The target is subunit E of the V-type proton ATPase from Senegalia massiliensis, or possibly one domain of it. The site is a helical surface where leucines, isoleucines and a methionine lie among charged side chains, many of them lysines.

Target sequence: MITIEEKLNLFSKHVFEEIRGTSEEKIRKIEQHNKEQMDAHRYKIEQEKKSYAEEVIKKEKEKNDKQVSQKKGQIKKEIMLEKNRLFNKLIEDIENKLTIFITTNKYKNYLRNIVENGLKEMSNKNNIEVKISKYDMKNNKEDIKTIILDNGFKNINILESGEDIIGGMILFDKSNRAILDLSLLDKLEQNKEYIGKMLYEALREGEESEK

The starting design is a helical minibinder of 94 residues: MLSKKEKAQIAQVYGIALSGYVYWLVEGGGKPPKSTEDAWEKALELMLNNEEFFEEVLENLEEFAKEKLSEEEVEELLEAFKKAREEIKKEEKS

All structures and binding effects described here come from computation rather than measurement. Every mutation is in the binder, and each variant is compared with the parent sequence, the best design up to that point.

Is it correct to say that a variant with I10→L, Y14→L and K34→T is predicted to outperform the parent sequence? I10 rests on target L86 and L203, Y14 packs against target K89 and L90 and hydrogen-bonds to their backbone and to D93, and K34 grazes target Y194.

Result: No, it is predicted to do far worse, and no reliable bound arrangement emerges. Leucine cannot make tyrosine's side-chain hydrogen bonds, a plausible cause, though the three mutations cannot be separated.

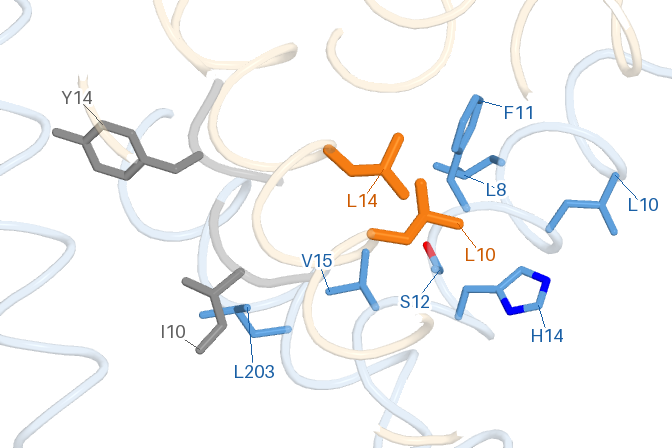
Y14→L and I10→L overlaid on the parent's pose near target F11 and L203, with old side chains gray, new ones orange and target residues blue. Only one of the repeated predictions is pictured each time, with dashes for its possible hydrogen bonds; a bond that most other predictions lack is treated as absent in the text.

Does A43→M compromise predicted binding? A43, in the binder's second helix, has no lasting contact with the target.

Result: No, it is a predicted improvement, and this variant becomes the parent sequence. M43 packs against target M198, and binder P32 and P33 gain contacts with target Y194. The longer, flexible side chain probably covers a nonpolar surface that alanine cannot reach.

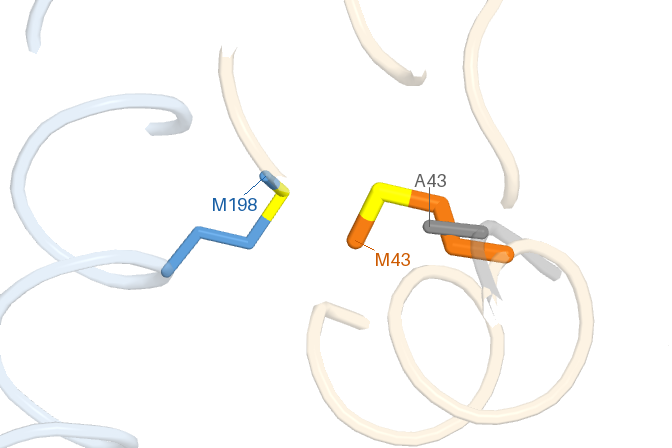
A43→M beside target M198.

What are L18→Y and I88→W likely to do to binding? L18, in the first helix, sits against target L90, D93, I94 and K97, while I88, in the fourth, touches target F11.

Result: They likely diminish it greatly. Y18 keeps the same neighbors, but W88 leaves the target, the binder shifts, and its Y14 loses both hydrogen bonds to the target backbone. Either larger ring could be disturbing the fit.

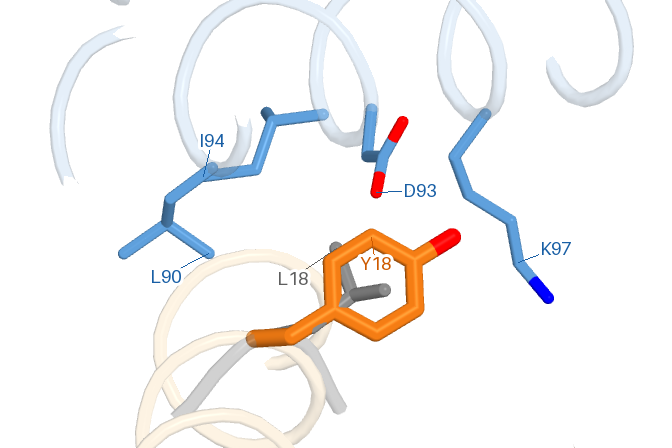
L18→Y among target L90, D93, I94 and K97.

How would predicted binding shift if the binder took on L18→D alone? The leucine again starts against target L90, D93, I94 and K97.

Result: It would likely weaken sharply, with no dependable docked position. Aspartate would put a negative charge against two nonpolar residues and near target D93, a cost that target K97 apparently cannot offset.

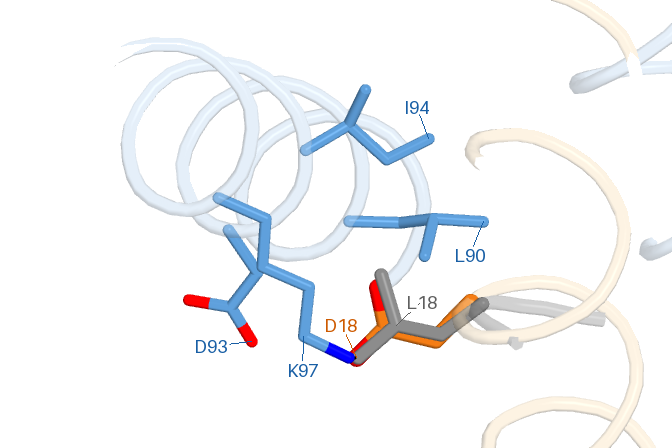
L18→D with target L90, D93, I94 and K97.

Were the binder to carry I88→M, how would it fare? I88 leans on target F11, away from the main site.

Result: Likely on par with the parent sequence, which is retained. The binder moves and M88 makes no stable contact, suggesting that the F11 contact contributes little.

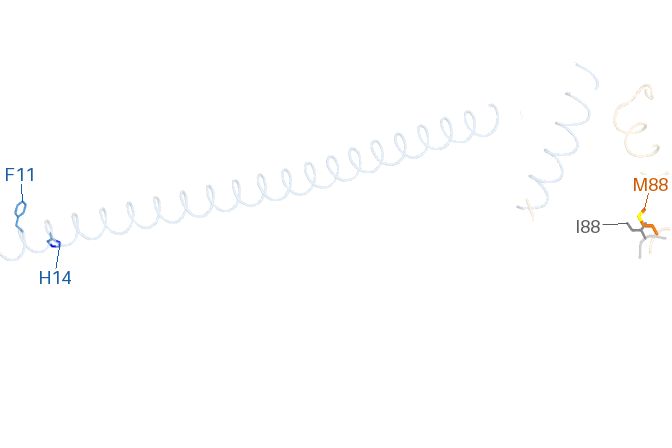
I88→M near target F11 and H14.

Is it correct to say that Y14→I, E27→V and E91→Q together give better predicted binding? Y14 packs on target L86, K89 and L90 and hydrogen-bonds to D93 and the nearby backbone. E27 forms a salt bridge with target K106, and E91 brushes target L10.

Result: No, the variant is predicted to underperform. V27 meets target F101 and Q91 packs on target L10, but the binder slides, bringing I14 to target L199 and A202 and pulling L18 off target L90. The tyrosine's hydrogen bonds may help hold the first helix in register, although this variant also sacrifices a salt bridge.

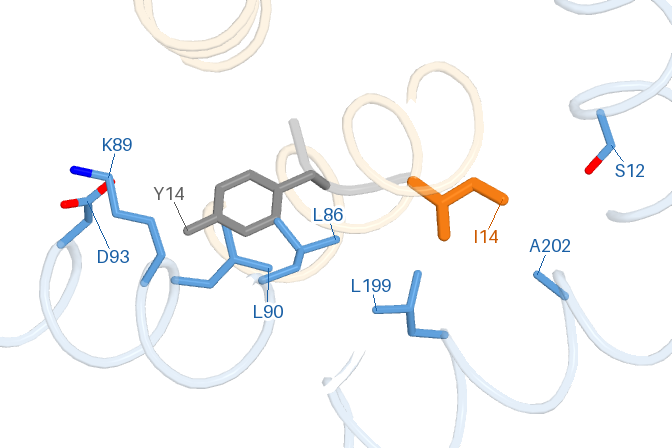
Y14→I with target K89, L90, D93, L199 and A202.

Do W24→Q and P33→F compromise predicted binding? W24 only grazes target M198, and the backbone of loop residue P33 hydrogen-bonds to target Y194.

Result: No, they improve the prediction, and both are carried forward. Q24 makes no steady contact, and F33 only skims target N191 and Y194. The binder resettles, however: L25 reaches target L188 and the G30 backbone bonds to target N191, while E27 loses its salt bridge. The benefit may come from this repositioning, and neither mutation can be credited alone.

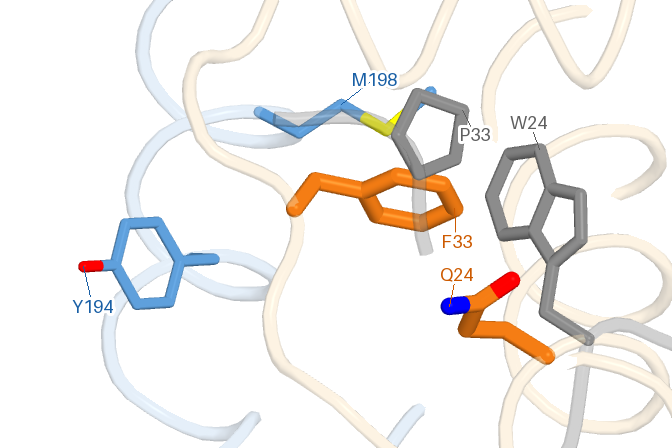
P33→F and W24→Q near target Y194 and M198.

What are I10→N and L18→F likely to do to binding? I10 lies on target L203, and L18 on target L90, D93, I94 and K97.

Result: Likely little, so the parent sequence stays. N10 keeps its contact and adds packing and a backbone hydrogen bond with target R204, while F18 keeps all of leucine's partners. A ring therefore seems tolerable at 18, at least alongside N10. The earlier loss with tyrosine may reflect its hydroxyl or the accompanying tryptophan.

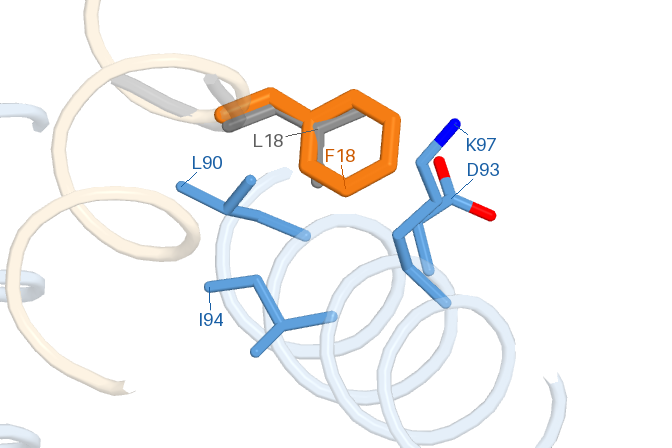
L18→F against target L90, D93, I94 and K97.

How would predicted binding shift with L18→A and L25→I? L18 covers the patch around target L90 and I94, and L25 rests on target K187 and L188.

Result: It would likely weaken. I25 keeps its partners and adds target L98, but A18 scarcely reaches the patch, and binder Y14 loses its bond to the backbone of target L90. Too little nonpolar bulk at 18 is a reasonable, though unisolated, explanation.

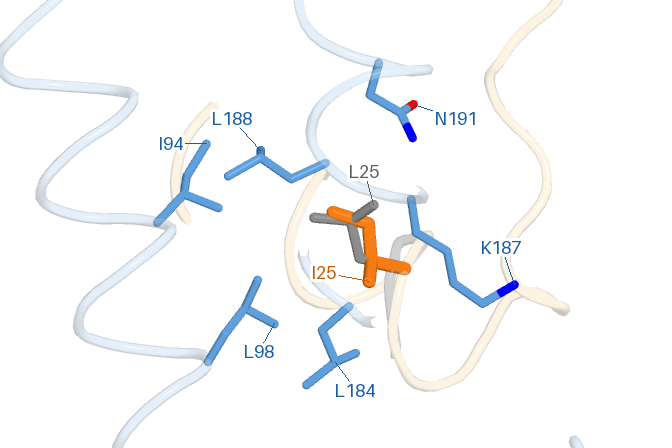
L25→I near target L98, K187 and L188.

Were the binder to carry F33→K, A39→M and K68→L, how would it fare? All three make only glancing contacts: F33 with target N191 and Y194, A39 with target M198, and K68 with target E82.

Result: Likely worse than the parent sequence. The K33 backbone bonds to target Y194, but M39 and L68 find no steady partner, the binder shifts, and its T36 stops packing on target E201. These changes do not single out a cause.

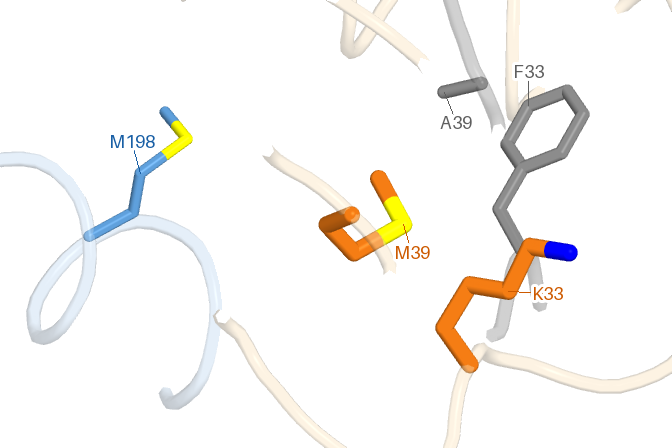
F33→K and A39→M, with target M198.

Is it correct to say that a variant with Q9→Y, L44→V and I88→M is predicted to outperform the parent sequence? None of the three original residues now touches the target consistently.

Result: Yes, it is predicted to do better and becomes the parent sequence. Y9 hydrogen-bonds to the backbone of target A202 and lies over target G206, where the absence of a side chain leaves room for a ring. V44 and M88 stay off the target. Y9 offers the visible explanation, but indirect effects from the other two remain possible.

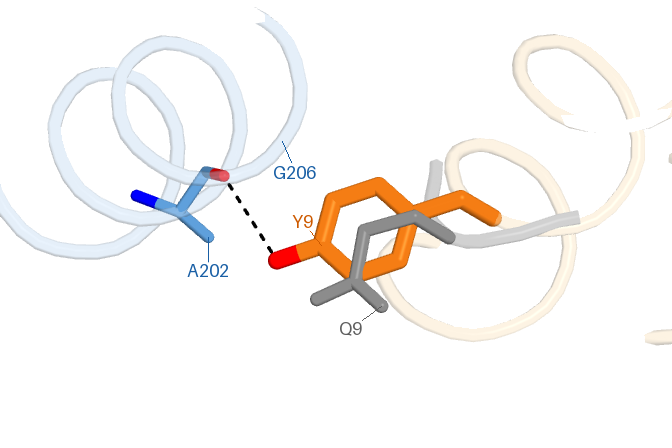
Q9→Y beside target A202 and G206.

Do Y9→A and M43→F compromise predicted binding? Y9 contacts target A202 and G206, and M43 packs on target M198.

Result: No, the prediction roughly matches the parent sequence, which is kept. A9 loses the tyrosine's contacts, while F43 still covers target M198. Either Y9 matters less than its contacts suggest, or phenylalanine makes up for its loss.

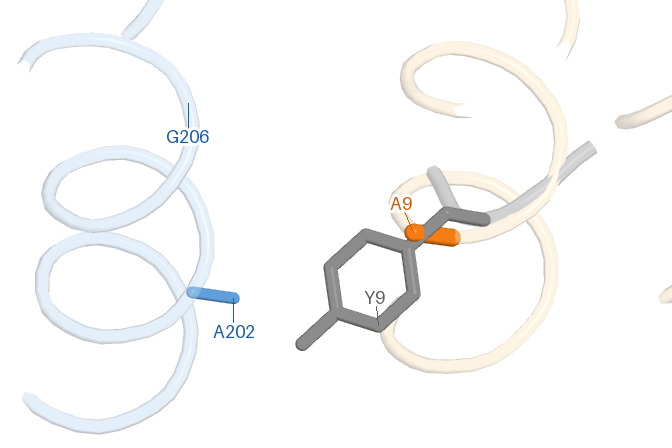
Y9→A with target A202 and G206.

What are G29→K and E67→T likely to do to binding? Loop residue G29 lightly touches target K187, and E67, in the third helix, forms a salt bridge with target K89.

Result: They likely diminish it. Neither new residue holds a contact, and binder G30 and P32 lose their hold around target N191 and Y194. The missing salt bridge could be responsible, as could replacing a flexible glycine with a positive residue near a target lysine.

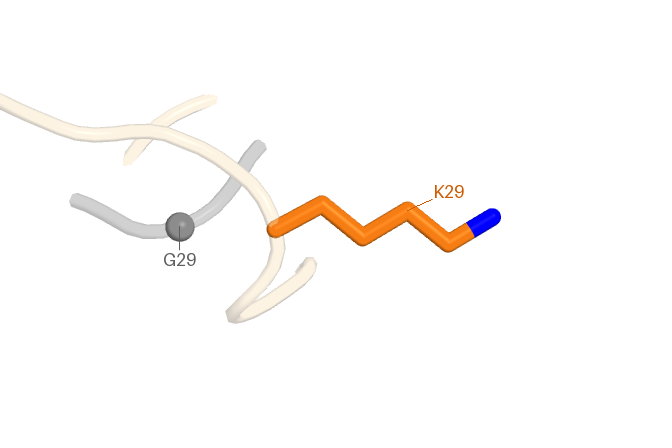
G29→K, with no target residue near enough to be drawn.

How would predicted binding shift with Y14→R, W40→L and M43→I? Y14 engages target K89, L90 and D93. W40 packs on target M198 and A202, and M43 also on M198.

Result: It would likely weaken. R14 touches target L86 and forms a salt bridge with D93, but sits near the like charge of K89 and lacks the backbone bonds. L40 loses contact and I43 hardly reaches target M198. Both regions probably suffer, in unknown proportions.

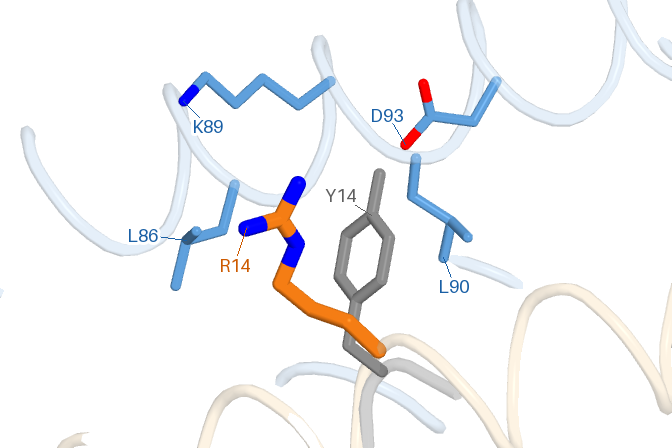
Y14→R among target L86, K89, L90 and D93.

Were the binder to carry P32→I, how would it fare? P32, in the loop after the first helix, packs against target N191 and Y194.

Result: Likely worse than the parent sequence. I32 keeps target Y194 but loses N191. Proline's compact, rigid ring probably shapes the loop to meet both.

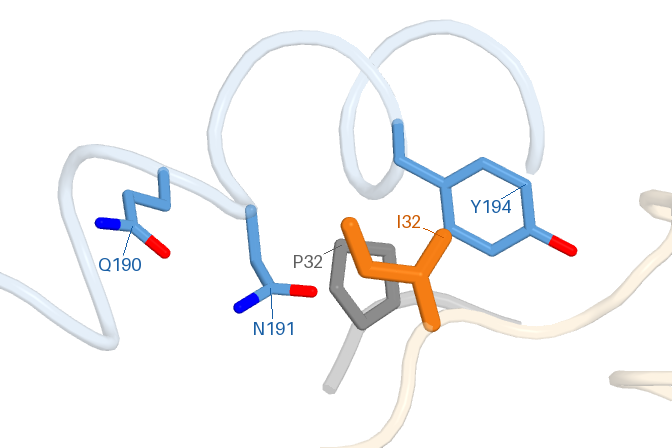
P32→I near target Q190, N191 and Y194.

Is it correct to say that K5→E with F64→M gives better predicted binding? K5 touches target E210, and F64 lies against target L86 and K89.

Result: No, predicted performance is on par, and the parent sequence stands. E5 loses the contact, M64 keeps both partners, and binder E67 gains a salt bridge with target R85. Methionine seems to supply enough nonpolar surface in place of the ring.

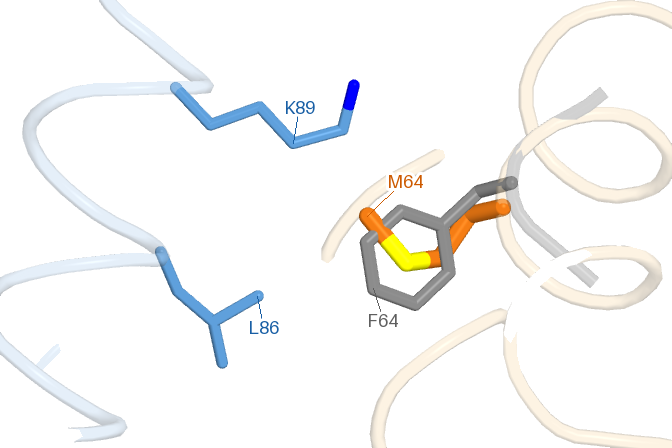
F64→M against target L86 and K89.

Does Y21→D compromise predicted binding? Y21, in the first helix, packs on target I195 and M198.

Result: No, it is predicted to roughly match the parent sequence and is not adopted. D21 touches target I94 and I195, and binder V13, L25 and A39 gain contacts. These might compensate, but the contacts do not really explain why a charge is tolerated in such nonpolar surroundings.

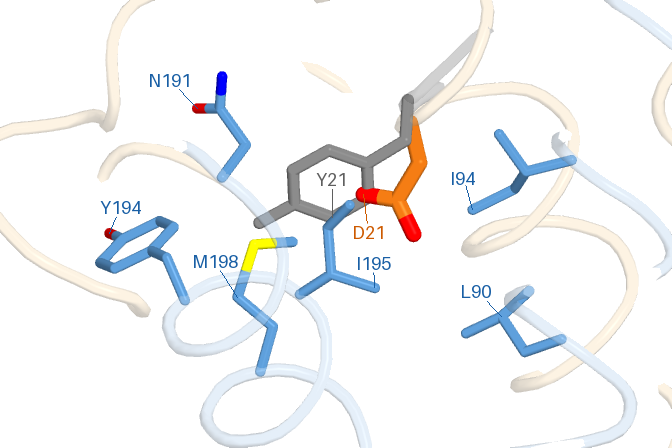
Y21→D with target I94, I195 and M198.

What are K5→N, K31→Y and W40→Y likely to do to binding? K5 touches target E210, K31 grazes target N191, and W40 spans target M198 and A202.

Result: They likely diminish it. N5 moves to target F16, and Y31 has no stable partner. Y40 keeps target M198, bonds to its backbone and touches target L8, but loses A202. Binder P32 also leaves target N191, and T36 loses its hydrogen bond to target E201. The smaller ring at 40 or an altered loop could account for the decline.

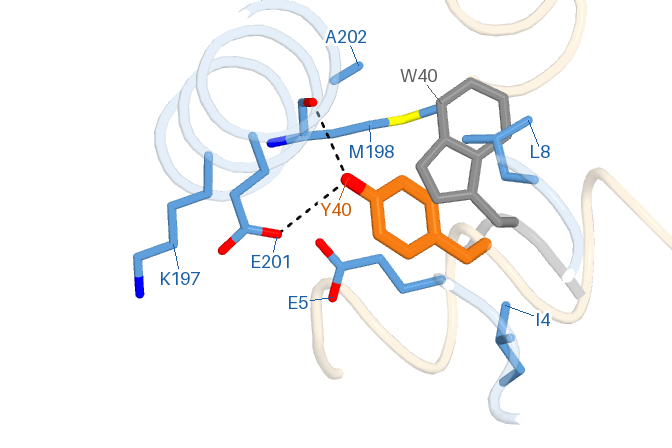
W40→Y with target L8, M198, E201 and A202.

The best design overall carries Q9→Y, W24→Q, P33→F, A43→M, L44→V and I88→M. It is predicted to bind far better than the start, with a confidently modelled interface.

Final sequence: MLSKKEKAYIAQVYGIALSGYVYQLVEGGGKPFKSTEDAWEKMVELMLNNEEFFEEVLENLEEFAKEKLSEEEVEELLEAFKKAREEMKKEEKS

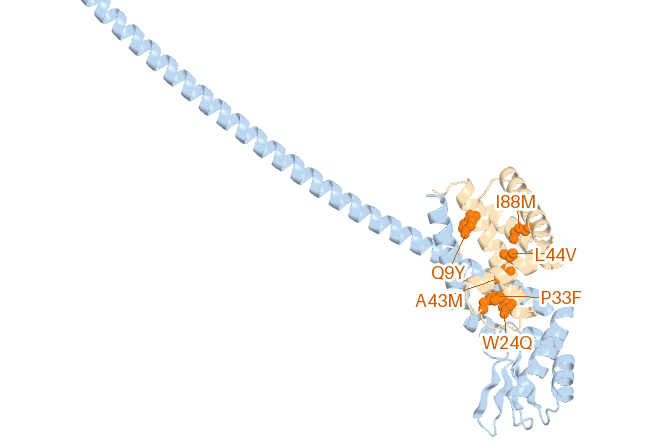
The final complex, with the target pale blue, the binder pale orange and side chains that differ from the start as orange spheres.

For this target, the predictions favor a first helix with a sizeable nonpolar residue at 18, leucine or perhaps phenylalanine, against target L90 and I94. They also favor tyrosine at 14, bonding to target D93 and the neighboring backbone, though every replacement there comes with other mutations. Over target M198 they favor methionine or possibly phenylalanine at 43 and, less certainly, tryptophan at 40. The loop does best with proline at 32 against target N191 and Y194, and keeping G29 and the salt bridge from E67 to target K89 looks prudent.

Binder positions 9, 10, 21, 64 and 88 appear more forgiving. The predictions argue most clearly against a negative charge at 18 and against exchanging the proline at 32 for isoleucine, and more tentatively against shrinking the side chains at 18, 40 and 43 or giving up the hydrogen bonds of Y14.